# Side-chain swaps in an antibody Fv against ribosomal protein uL29

The starting design was an antibody Fv set against a helical surface of large ribosomal subunit protein uL29 from a Candidatus Levybacteria bacterium. All structures and binding effects described here were computed, and none was measured.

Target sequence: MKLNDKKELRGKTSEELAKLLKESYNTLAQLTLDNVQNKLKNTRSMTNTRKEIAVMKTLLNEKAKTEEGEKSV

Starting design: VH: EVKLEESGGGLVQPGGSMKLSCVASGFSGGFVWINWVRQSPEKGLEWVAEIAGLGPSAVTYYAESVKGRFTISSDKSKRSVYLQMNNLRAEDTGIYFCSLNRAFRDYWGQGTLVTVSS VL: QAVVTQESALTTSPGETVTLTCRSSTGAIAGVSEANWVQEKPDHLFTGLIGGTSNRNPGVPARFSGSLIGDKAALTITGAQTDDEAIYFCALLLGAVWVFGGGTKLTVL

Here is the predicted structure of the unmutated complex.
């Protein structure tokens, strides 16, 4: 994912990111089923969705730590 | 350390209602996911509901088996999550656990027993 | 309607490496989005071990590790100990819903 795309996601609240993450998981599951059934025309959409999920997970982790400070490990 | 305590379980007749509570401590109130999971001898562990966040913008999700009957909610000031269970059925019997996910680490409570029987 | 399958039982010895696996038919084709691992000891004492596929909870010994390759999540115990005898459940995130496996009873002799 490009730096500008990550910056745009970083501006979202944790709740917005959590909702988008859930939506992206659903999208990936549907793309996956379409691929198995040979209905998927653009298999790069699965890779792009996985990359977006990874970024959102990273941002949610950072926001959890930044918002309250990190509790002792 | 993160600690979770469930309460509110007990005996209820089919068609009845019950509200479970989960109180969380040991973190300073940042973003978390909280889930209800139930355990029964017949079905093992079964995910029930999720709330993403504790504030008014929190987003909720439900297992199909409970949709329309159960409502998950939160109170950020009390660090609490609730499960309102309506129109209870025998198959809802089980030990109900809350779990909390913070930074993708998963913490579990001790559970509260719900028995739906006439 | 997805079913998550785990080994029903495994036996190992102290000091050995053991791997518990977790998969579903839906995940066999497209992979699994996330996996969590939780340990159950008597009486219904659940301890979260691994969240987000590979993240150990604070206080969980480093001998526990999680991984995910394609359709299969794995919990590896490197150097098993007698107090690791327990039932281990996985939960797989399949789309937007969590589905638990039936659990693996690990015996450490």
């Amino acid at each position: 994912m490009k730096l500008n795309d990550k910056k745009e996601l970083r501006g979202k609240t944790s709740e917005e990111l959590a909702k988008l993450l859930k939506e992206s998981y659903n999208t990936l599951a549907q793309l996956t089923l379409d691929n198995v059934q040979n209905k998927l025309k653009n298999t790069r959409s699965m890779t792009n969705t996985r990359k977006e999920i990874a970024v959102m997970k990273t941002l949610l982790n950072e926001k959890a730590k930044t918002e309250e400070g990190e509790k002792s490990v | 350390e993160v600690k979770l305590e469930e309460s509110g379980g007990g005996l209820v007749q089919p068609g009845g209602s019950m509200k479970l509570s989960c109180v969380a401590s040991g973190f300073s109130g940042g973003f978390v996911w909280i889930n209800w999971v139930r355990q029964s001898p017949e079905k093992g562990l079964e995910w029930v509901a999720e709330i993403a966040g504790l504030g008014p913008s929190a987003v909720t999700y439900y297992a199909e088996s409970v949709k329309g009957r159960f409502t998950i909610s939160s109170d950020k000031s009390k660090r609490s999550v609730y499960l309102q269970m309506n129109n209870l059925r025998a198959e809802d019997t089980g030990i109900y656990f809350c779990s909390l996910n913070r930074a993708f680490r998963d913490y579990w409570g001790q559970g509260t027993l719900v028995t739906v029987s006439s | 309607q997805a079913v998550v399958t785990q080994e029903s039982a495994l036996t190992t010895s102290p000091g050995e490496t053991v791997t518990l696996t977790c998969r579903s038919s839906t995940g066999a084709i497209a992979g699994v989005s996330e996996a969590n691992w939780v340990q159950e000891k008597p009486d219904h004492l659940f301890t979260g071990l691994i969240g987000g596929t590979s993240n150990r909870n604070p206080g969980v010994p480093a001998r526990f590790s999680g991984s995910l390759i394609g359709d299969k999540a794995a919990l590896t115990i490197t150097g098993a100990q007698t107090d690791d005898e327990a039932i281990y459940f996985c939960a797989l995130l399949l789309g937007a819903v969590w589905v638990f496996g039936g659990g693996t009873k690990l015996t450490v002799l």

Residues are numbered sequentially along each chain, not by an antibody convention. Heavy-chain Phe31 and Trp33 rested against target Ala18 and Leu60, while the light-chain loops gathered around target Tyr25. Salt bridges joined heavy-chain Glu50 to target Lys22, heavy-chain Arg102 to target Glu68, and light-chain Glu34 to target Lys57. Each mutant was made from and compared with the reference, the best design up to that point.

## Light-chain leucine 93 to histidine

Light-chain Leu93, in CDR-L3, lay against target Tyr25. With histidine there, predicted affinity decreased. His93 still met Tyr25 and added a hydrogen bond to target Lys22, but heavy-chain Phe104 lost contact with target Leu60. A polar ring probably fitted this spot less well than leucine, despite the added bond.

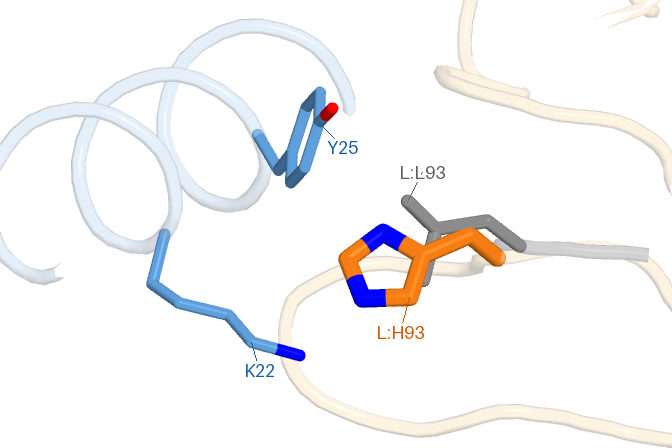
Light-chain leucine 93 to histidine beside target Lys22 and Tyr25, with the old side chain in gray, the new one in orange and target residues in blue. In every panel, a dashed line is a polar contact in that particular model; the description keeps to bonds found in a majority of the models.

## Heavy-chain arginine 102 to tyrosine and alanine 103 to glycine

In CDR-H3, heavy-chain Arg102 formed the salt bridge with target Glu68, and Ala103 grazed target Asn61 and Ala64. The double swap weakened the modelled interaction. Tyr102 hardly reached Glu68, and Gly103 only brushed Asn61. Losing the charge pair was a likely cause, although glycine may also have loosened the loop.

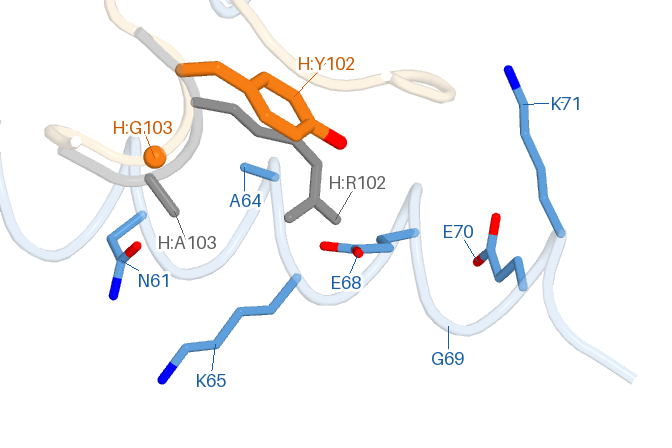
Heavy-chain arginine 102 to tyrosine and alanine 103 to glycine, near target Asn61, Ala64 and Glu68.

## Heavy-chain serine 28 to valine

Heavy-chain Ser28, in CDR-H1, hydrogen-bonded to the backbone of target Glu68. Valine was predicted to be harmless, and the reference was kept. Lacking a hydroxyl, Val28 gave up the bond and leaned on target Lys71, apparently an even trade.

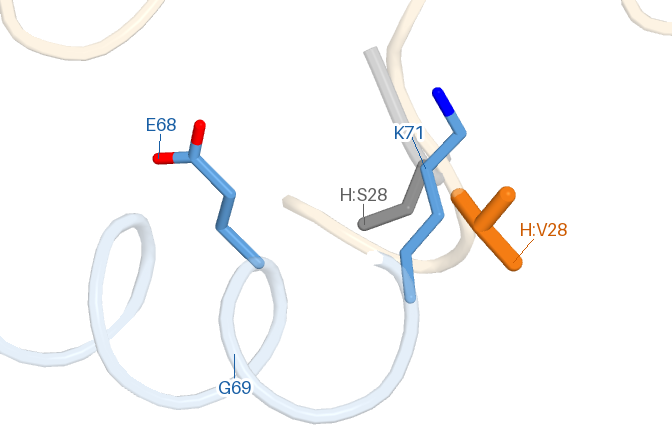
Heavy-chain serine 28 to valine, with target Glu68, Gly69 and Lys71.

## Heavy-chain serine 57 to aspartate

Heavy-chain Ser57, in CDR-H2, sat against target Glu15. Predicted affinity was essentially unchanged by the swap, which was not retained. Asp57 made only faint contact with Glu15, as might be expected of like charges, suggesting that the serine contact had mattered little.

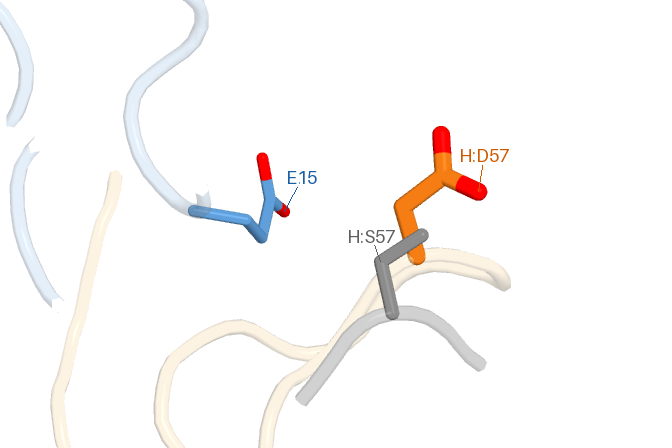
Heavy-chain serine 57 to aspartate, next to target Glu15.

## Heavy-chain phenylalanine 27 to methionine and light-chain glutamate 34 to arginine

Heavy-chain Phe27 had no lasting target contact, whereas light-chain Glu34, in CDR-L1, hydrogen-bonded to target Tyr25 and paired with target Lys57. The predicted effect of the two swaps was negative. The Fv took a different pose, with Met27 still making no stable contact and Arg34 merely skimming target Lys51 and Ala54. Reversing the charge opposite Lys57 was the likelier cause, though the swaps were not separated.

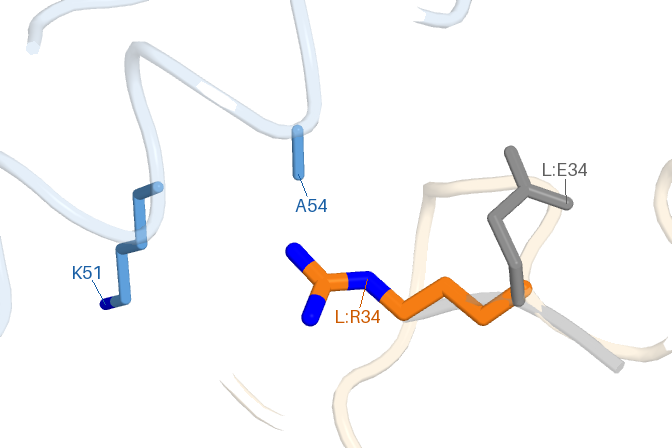
Light-chain glutamate 34 to arginine near target Lys51 and Ala54, with the old binder laid onto the new pose.

## Heavy-chain glycine 55 to lysine and alanine 103 to leucine

Heavy-chain Gly55, in CDR-H2, made no consistent target contact, and Ala103 only grazed target Asn61 and Ala64. Predicted affinity increased, and this mutant became the reference. Lys55 formed a salt bridge with target Glu15, while Leu103 settled against target Asn61 and Lys65. Elsewhere, heavy-chain Trp33 reached target Leu21 and light-chain Val32 reached target Leu28, though light-chain Ser33 left Tyr25 and heavy-chain Ser28 lost its packing against Glu68. The new charge pair and the fuller hydrophobic side chain could each have contributed.

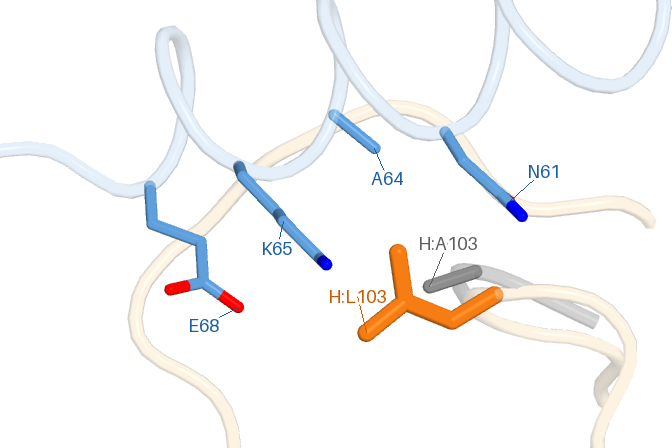
Heavy-chain alanine 103 to leucine, with target Asn61, Ala64, Lys65 and Glu68.

## Heavy-chain glycine 30 to glutamine and leucine 103 to tryptophan

Heavy-chain Gly30, in CDR-H1, lay lightly against target Ala64, Glu67 and Glu68, and Leu103 touched target Asn61 and Lys65. The modelled interaction became much weaker. No reliable binding arrangement emerged, so new contacts could not be assigned. Enlarging two residues facing the same helix may have crowded it, but neither swap could be blamed alone.

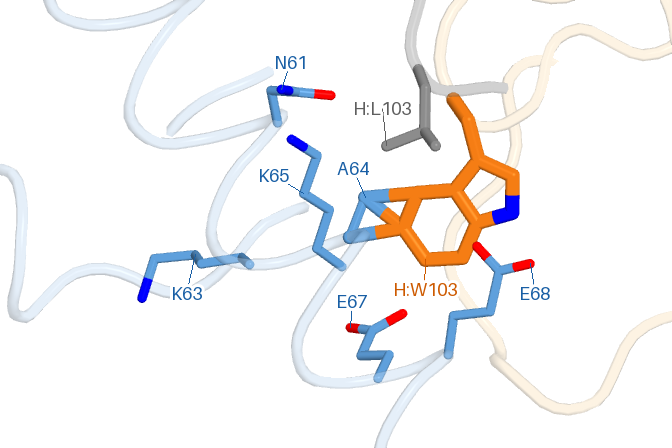
Heavy-chain leucine 103 to tryptophan, with target residues including Asn61, Ala64 and Lys65.

## Heavy-chain phenylalanine 31 to tryptophan

Heavy-chain Phe31, in CDR-H1, nestled among target Ser14, Glu15, Ala18 and Leu60. Tryptophan was predicted to be very harmful. Trp31 kept the Ser14, Ala18 and Leu60 contacts but lost Glu15, and heavy-chain Ser28 lost its hydrogen bond to target Glu68. The larger ring may have displaced the loop, although these modest changes did not fully explain so large a drop.

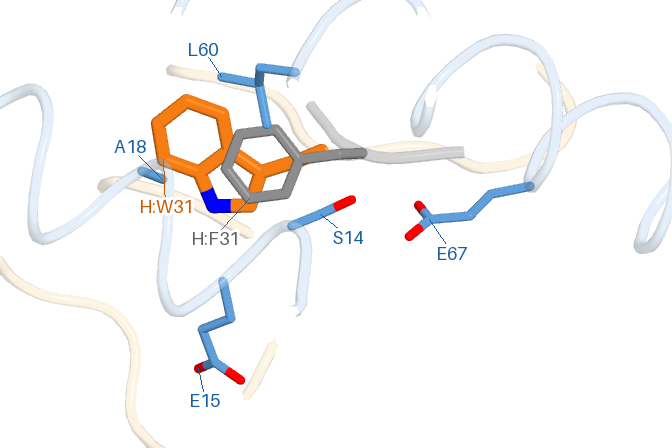
Heavy-chain phenylalanine 31 to tryptophan, among target Ser14, Glu15, Ala18, Leu60 and Glu67.

## Light-chain glycine 95 to leucine

Light-chain Gly95, in CDR-L3, brushed target Tyr25 and Asn26. The predicted effect was neutral, and glycine stayed. Leu95 only skimmed target Asn26 and Ala29, and heavy-chain Arg102 lost its packing against target Glu68. The added side chain seemed to find little surface to bury.

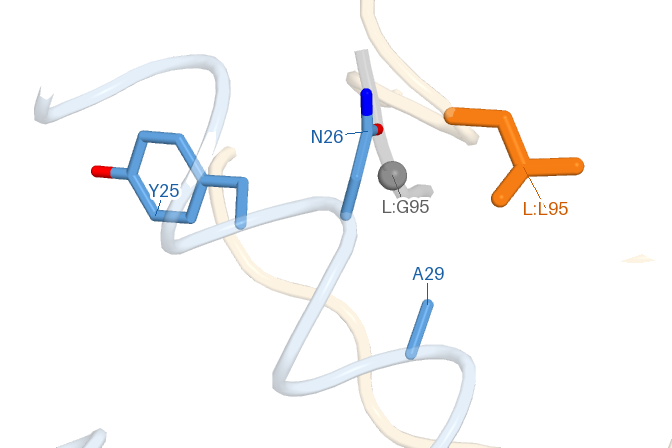
Light-chain glycine 95 to leucine, near target Tyr25, Asn26 and Ala29.

## Light-chain leucine 93 to tyrosine

Light-chain Leu93 still rested on target Tyr25 in the reference. Swapping it for tyrosine lowered predicted affinity. Tyr93 touched both Tyr25 and target Lys22, much as histidine had. The extra contact brought no benefit in either mutant, suggesting that an aliphatic side chain suited this space better than a ring with a polar group.

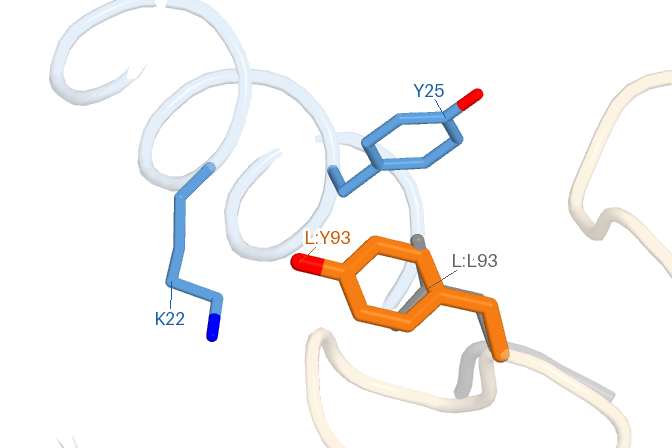
Light-chain leucine 93 to tyrosine, beside target Lys22 and Tyr25.

## Light-chain alanine 96 to arginine

Light-chain Ala96, in CDR-L3, used its backbone to hydrogen-bond with target Lys22 and Asn26. Arginine strengthened the modelled interaction and was carried into the new reference. Arg96 kept the backbone bond to Lys22, lost the one to Asn26, and lay against both residues. Its long side chain probably covered more of the helix, enough to outweigh the loss of heavy-chain contacts from Trp33 to target Leu21 and Leu60 and of the Ser28 bond to target Glu68.

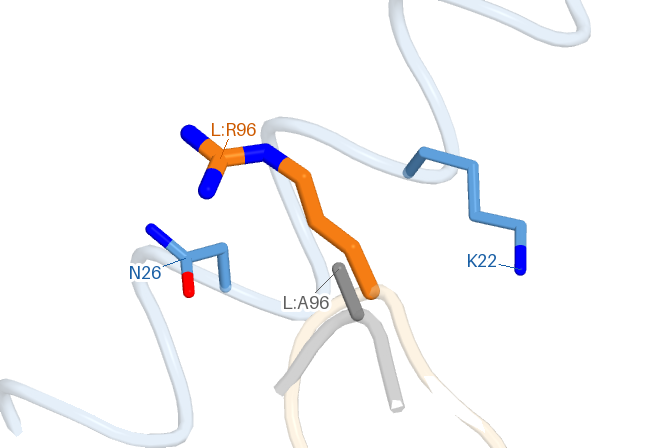
Light-chain alanine 96 to arginine, with target Lys22 and Asn26.

## Heavy-chain leucine 103 to phenylalanine and light-chain valine 32 to isoleucine

Heavy-chain Leu103 now contacted target Asn61, Ala64 and Lys65, and light-chain Val32, in CDR-L1, met target Leu28. Together the swaps were predicted to be harmful. The pose shifted, taking Phe103 to target Ser14, Leu60, Ala64 and Glu67 and leaving Ile32 without a stable contact. Heavy-chain Phe104 gained contacts with target Leu21 and Leu60, but light-chain Arg96 lost its bond to target Lys22, and heavy-chain Val59 left target Lys19. The ring may have been too bulky for the leucine's place, though the isoleucine could have shared responsibility.

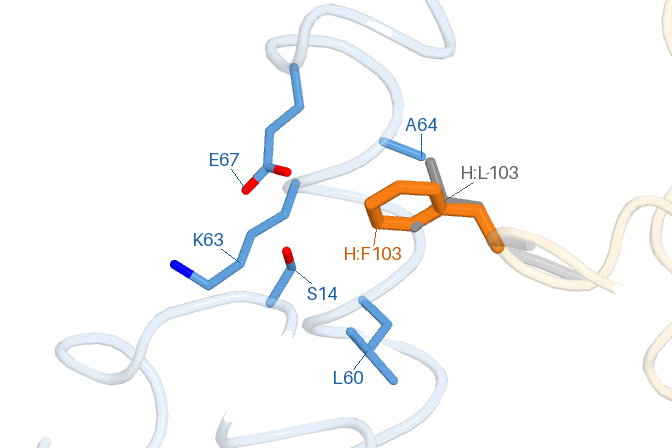
Heavy-chain leucine 103 to phenylalanine near target Ser14, Leu60, Ala64 and Glu67, with the old binder laid onto the new pose.

## Heavy-chain alanine 52 to valine and phenylalanine 104 to aspartate

Heavy-chain Ala52, in CDR-H2, lightly touched target Glu15 and Ala18, while Phe104, in CDR-H3, lay against target Lys57 and Asn61. Predicted affinity decreased. Val52 just reached Ala18, and Asp104 exchanged the ring's packing for a salt bridge with Lys57. Either the branched valine or the missing ring could have been responsible, and this mutant alone could not distinguish them.

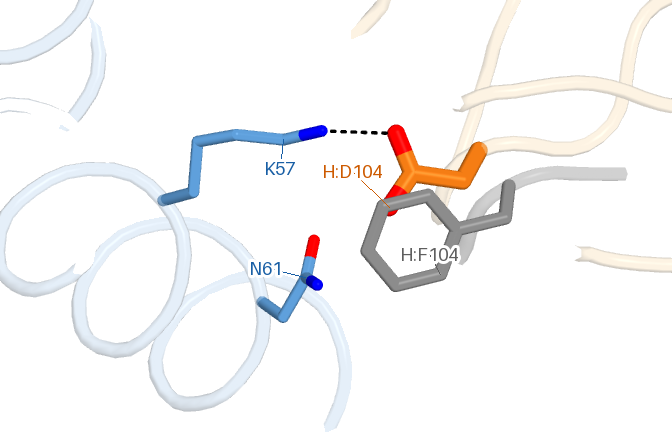
Heavy-chain phenylalanine 104 to aspartate, with target Lys57 and Asn61.

## Light-chain glutamate 34 to valine

Light-chain Glu34 held target Tyr25 by packing and a hydrogen bond, and target Lys57 by a salt bridge. The predicted effect of valine was strongly negative. Val34 still touched Tyr25 but could make neither polar interaction, and the pose shifted. Heavy-chain Phe104 gained target Leu21 and Leu60, while heavy-chain Phe31, Val59 and Leu103 parted from target Leu60, Lys19 and Asn61, respectively. Together with the arginine mutant, this suggested that the carboxylate anchored the Fv's orientation.

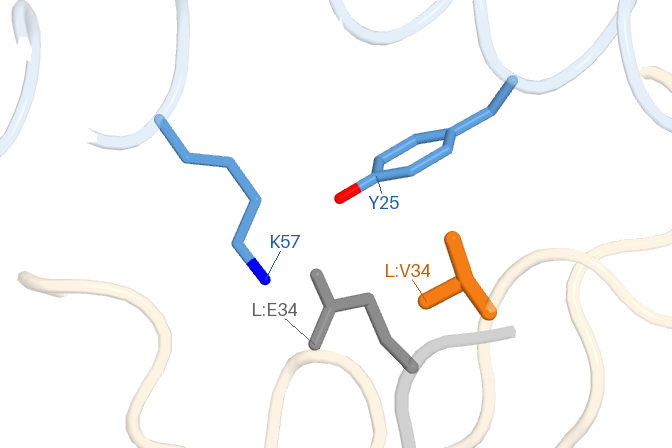
Light-chain glutamate 34 to valine, beside target Tyr25 and Lys57.

## Heavy-chain leucine 103 to valine

Heavy-chain Leu103 spanned target Asn61, Ala64 and Lys65. With valine in its place, the modelled interaction got weaker. Val103 made only glancing contact with Asn61 and Ala64, much like the original alanine, and was probably too short to reach across the helix surface.

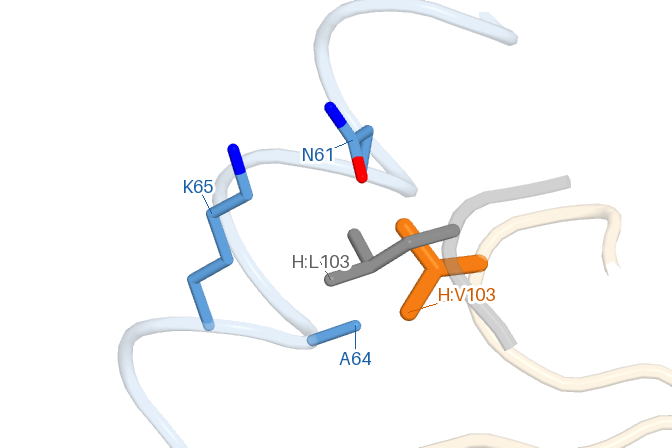
Heavy-chain leucine 103 to valine, with target Asn61, Ala64 and Lys65.

## Heavy-chain phenylalanine 104 to aspartate

Heavy-chain Phe104, which lay against target Lys57 and Asn61, was here swapped on its own. The change was predicted to be helpful, and the mutant became the reference. Asp104 formed a salt bridge with Lys57, and light-chain Arg96 gained one with target Glu23. Heavy-chain Ser28 recovered its bond to target Glu68, and Trp33 its contact with target Leu60. A carboxylate evidently suited the lysine better than a ring did. Because the earlier double mutant differed from this one only by heavy-chain Val52, that valine was the likely source of its decline, perhaps through crowding near target Ala18.

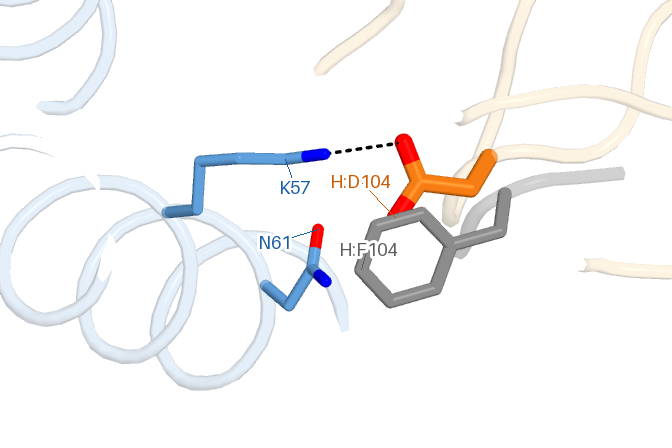
Heavy-chain phenylalanine 104 to aspartate as a single swap, with target Lys57 and Asn61.

## The final design and the target's preferences

That mutant was the best overall, carrying heavy-chain Lys55, Leu103 and Asp104 and light-chain Arg96. Its predicted affinity was far higher than that of the starting design, and its interface was modelled with moderate confidence.

Final design: VH: EVKLEESGGGLVQPGGSMKLSCVASGFSGGFVWINWVRQSPEKGLEWVAEIAGLKPSAVTYYAESVKGRFTISSDKSKRSVYLQMNNLRAEDTGIYFCSLNRLDRDYWGQGTLVTVSS VL: QAVVTQESALTTSPGETVTLTCRSSTGAIAGVSEANWVQEKPDHLFTGLIGGTSNRNPGVPARFSGSLIGDKAALTITGAQTDDEAIYFCALLLGRVWVFGGGTKLTVL

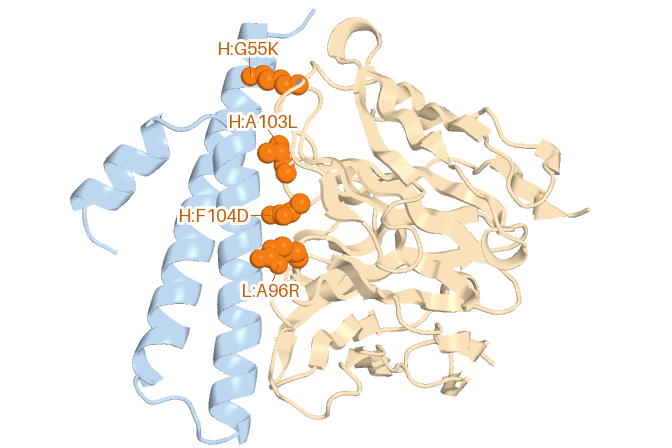
The whole final complex, with the target in pale blue, the binder in pale orange and side chains that differ from the start as orange spheres.

The predictions favored matching the target's charges, most clearly with light-chain Glu34 and heavy-chain Asp104 opposite target Lys57. They favored a long basic side chain at light-chain 96, near target Glu23 and Asn26. Heavy-chain Lys55 and Arg102 paired with target Glu15 and Glu68, though neither was tested alone. Heavy-chain Glu50, opposite target Lys22, and Trp33, over target Ala18 and Leu60, were never varied.

Among the packing positions, the predictions favored phenylalanine at heavy-chain 31 against target Ala18 and Leu60, leucine at heavy-chain 103 along target Asn61 and Lys65, leucine at light-chain 93 on target Tyr25, and a small residue at heavy-chain 52. Heavy-chain 28 and 57 and light-chain 95 tolerated the swaps tried. The models argued against removing the acid at light-chain 34, enlarging heavy-chain 31 or 52, placing polar rings at light-chain 93, and shortening heavy-chain 103. Less certainly, they also disfavored an aromatic ring at heavy-chain 103.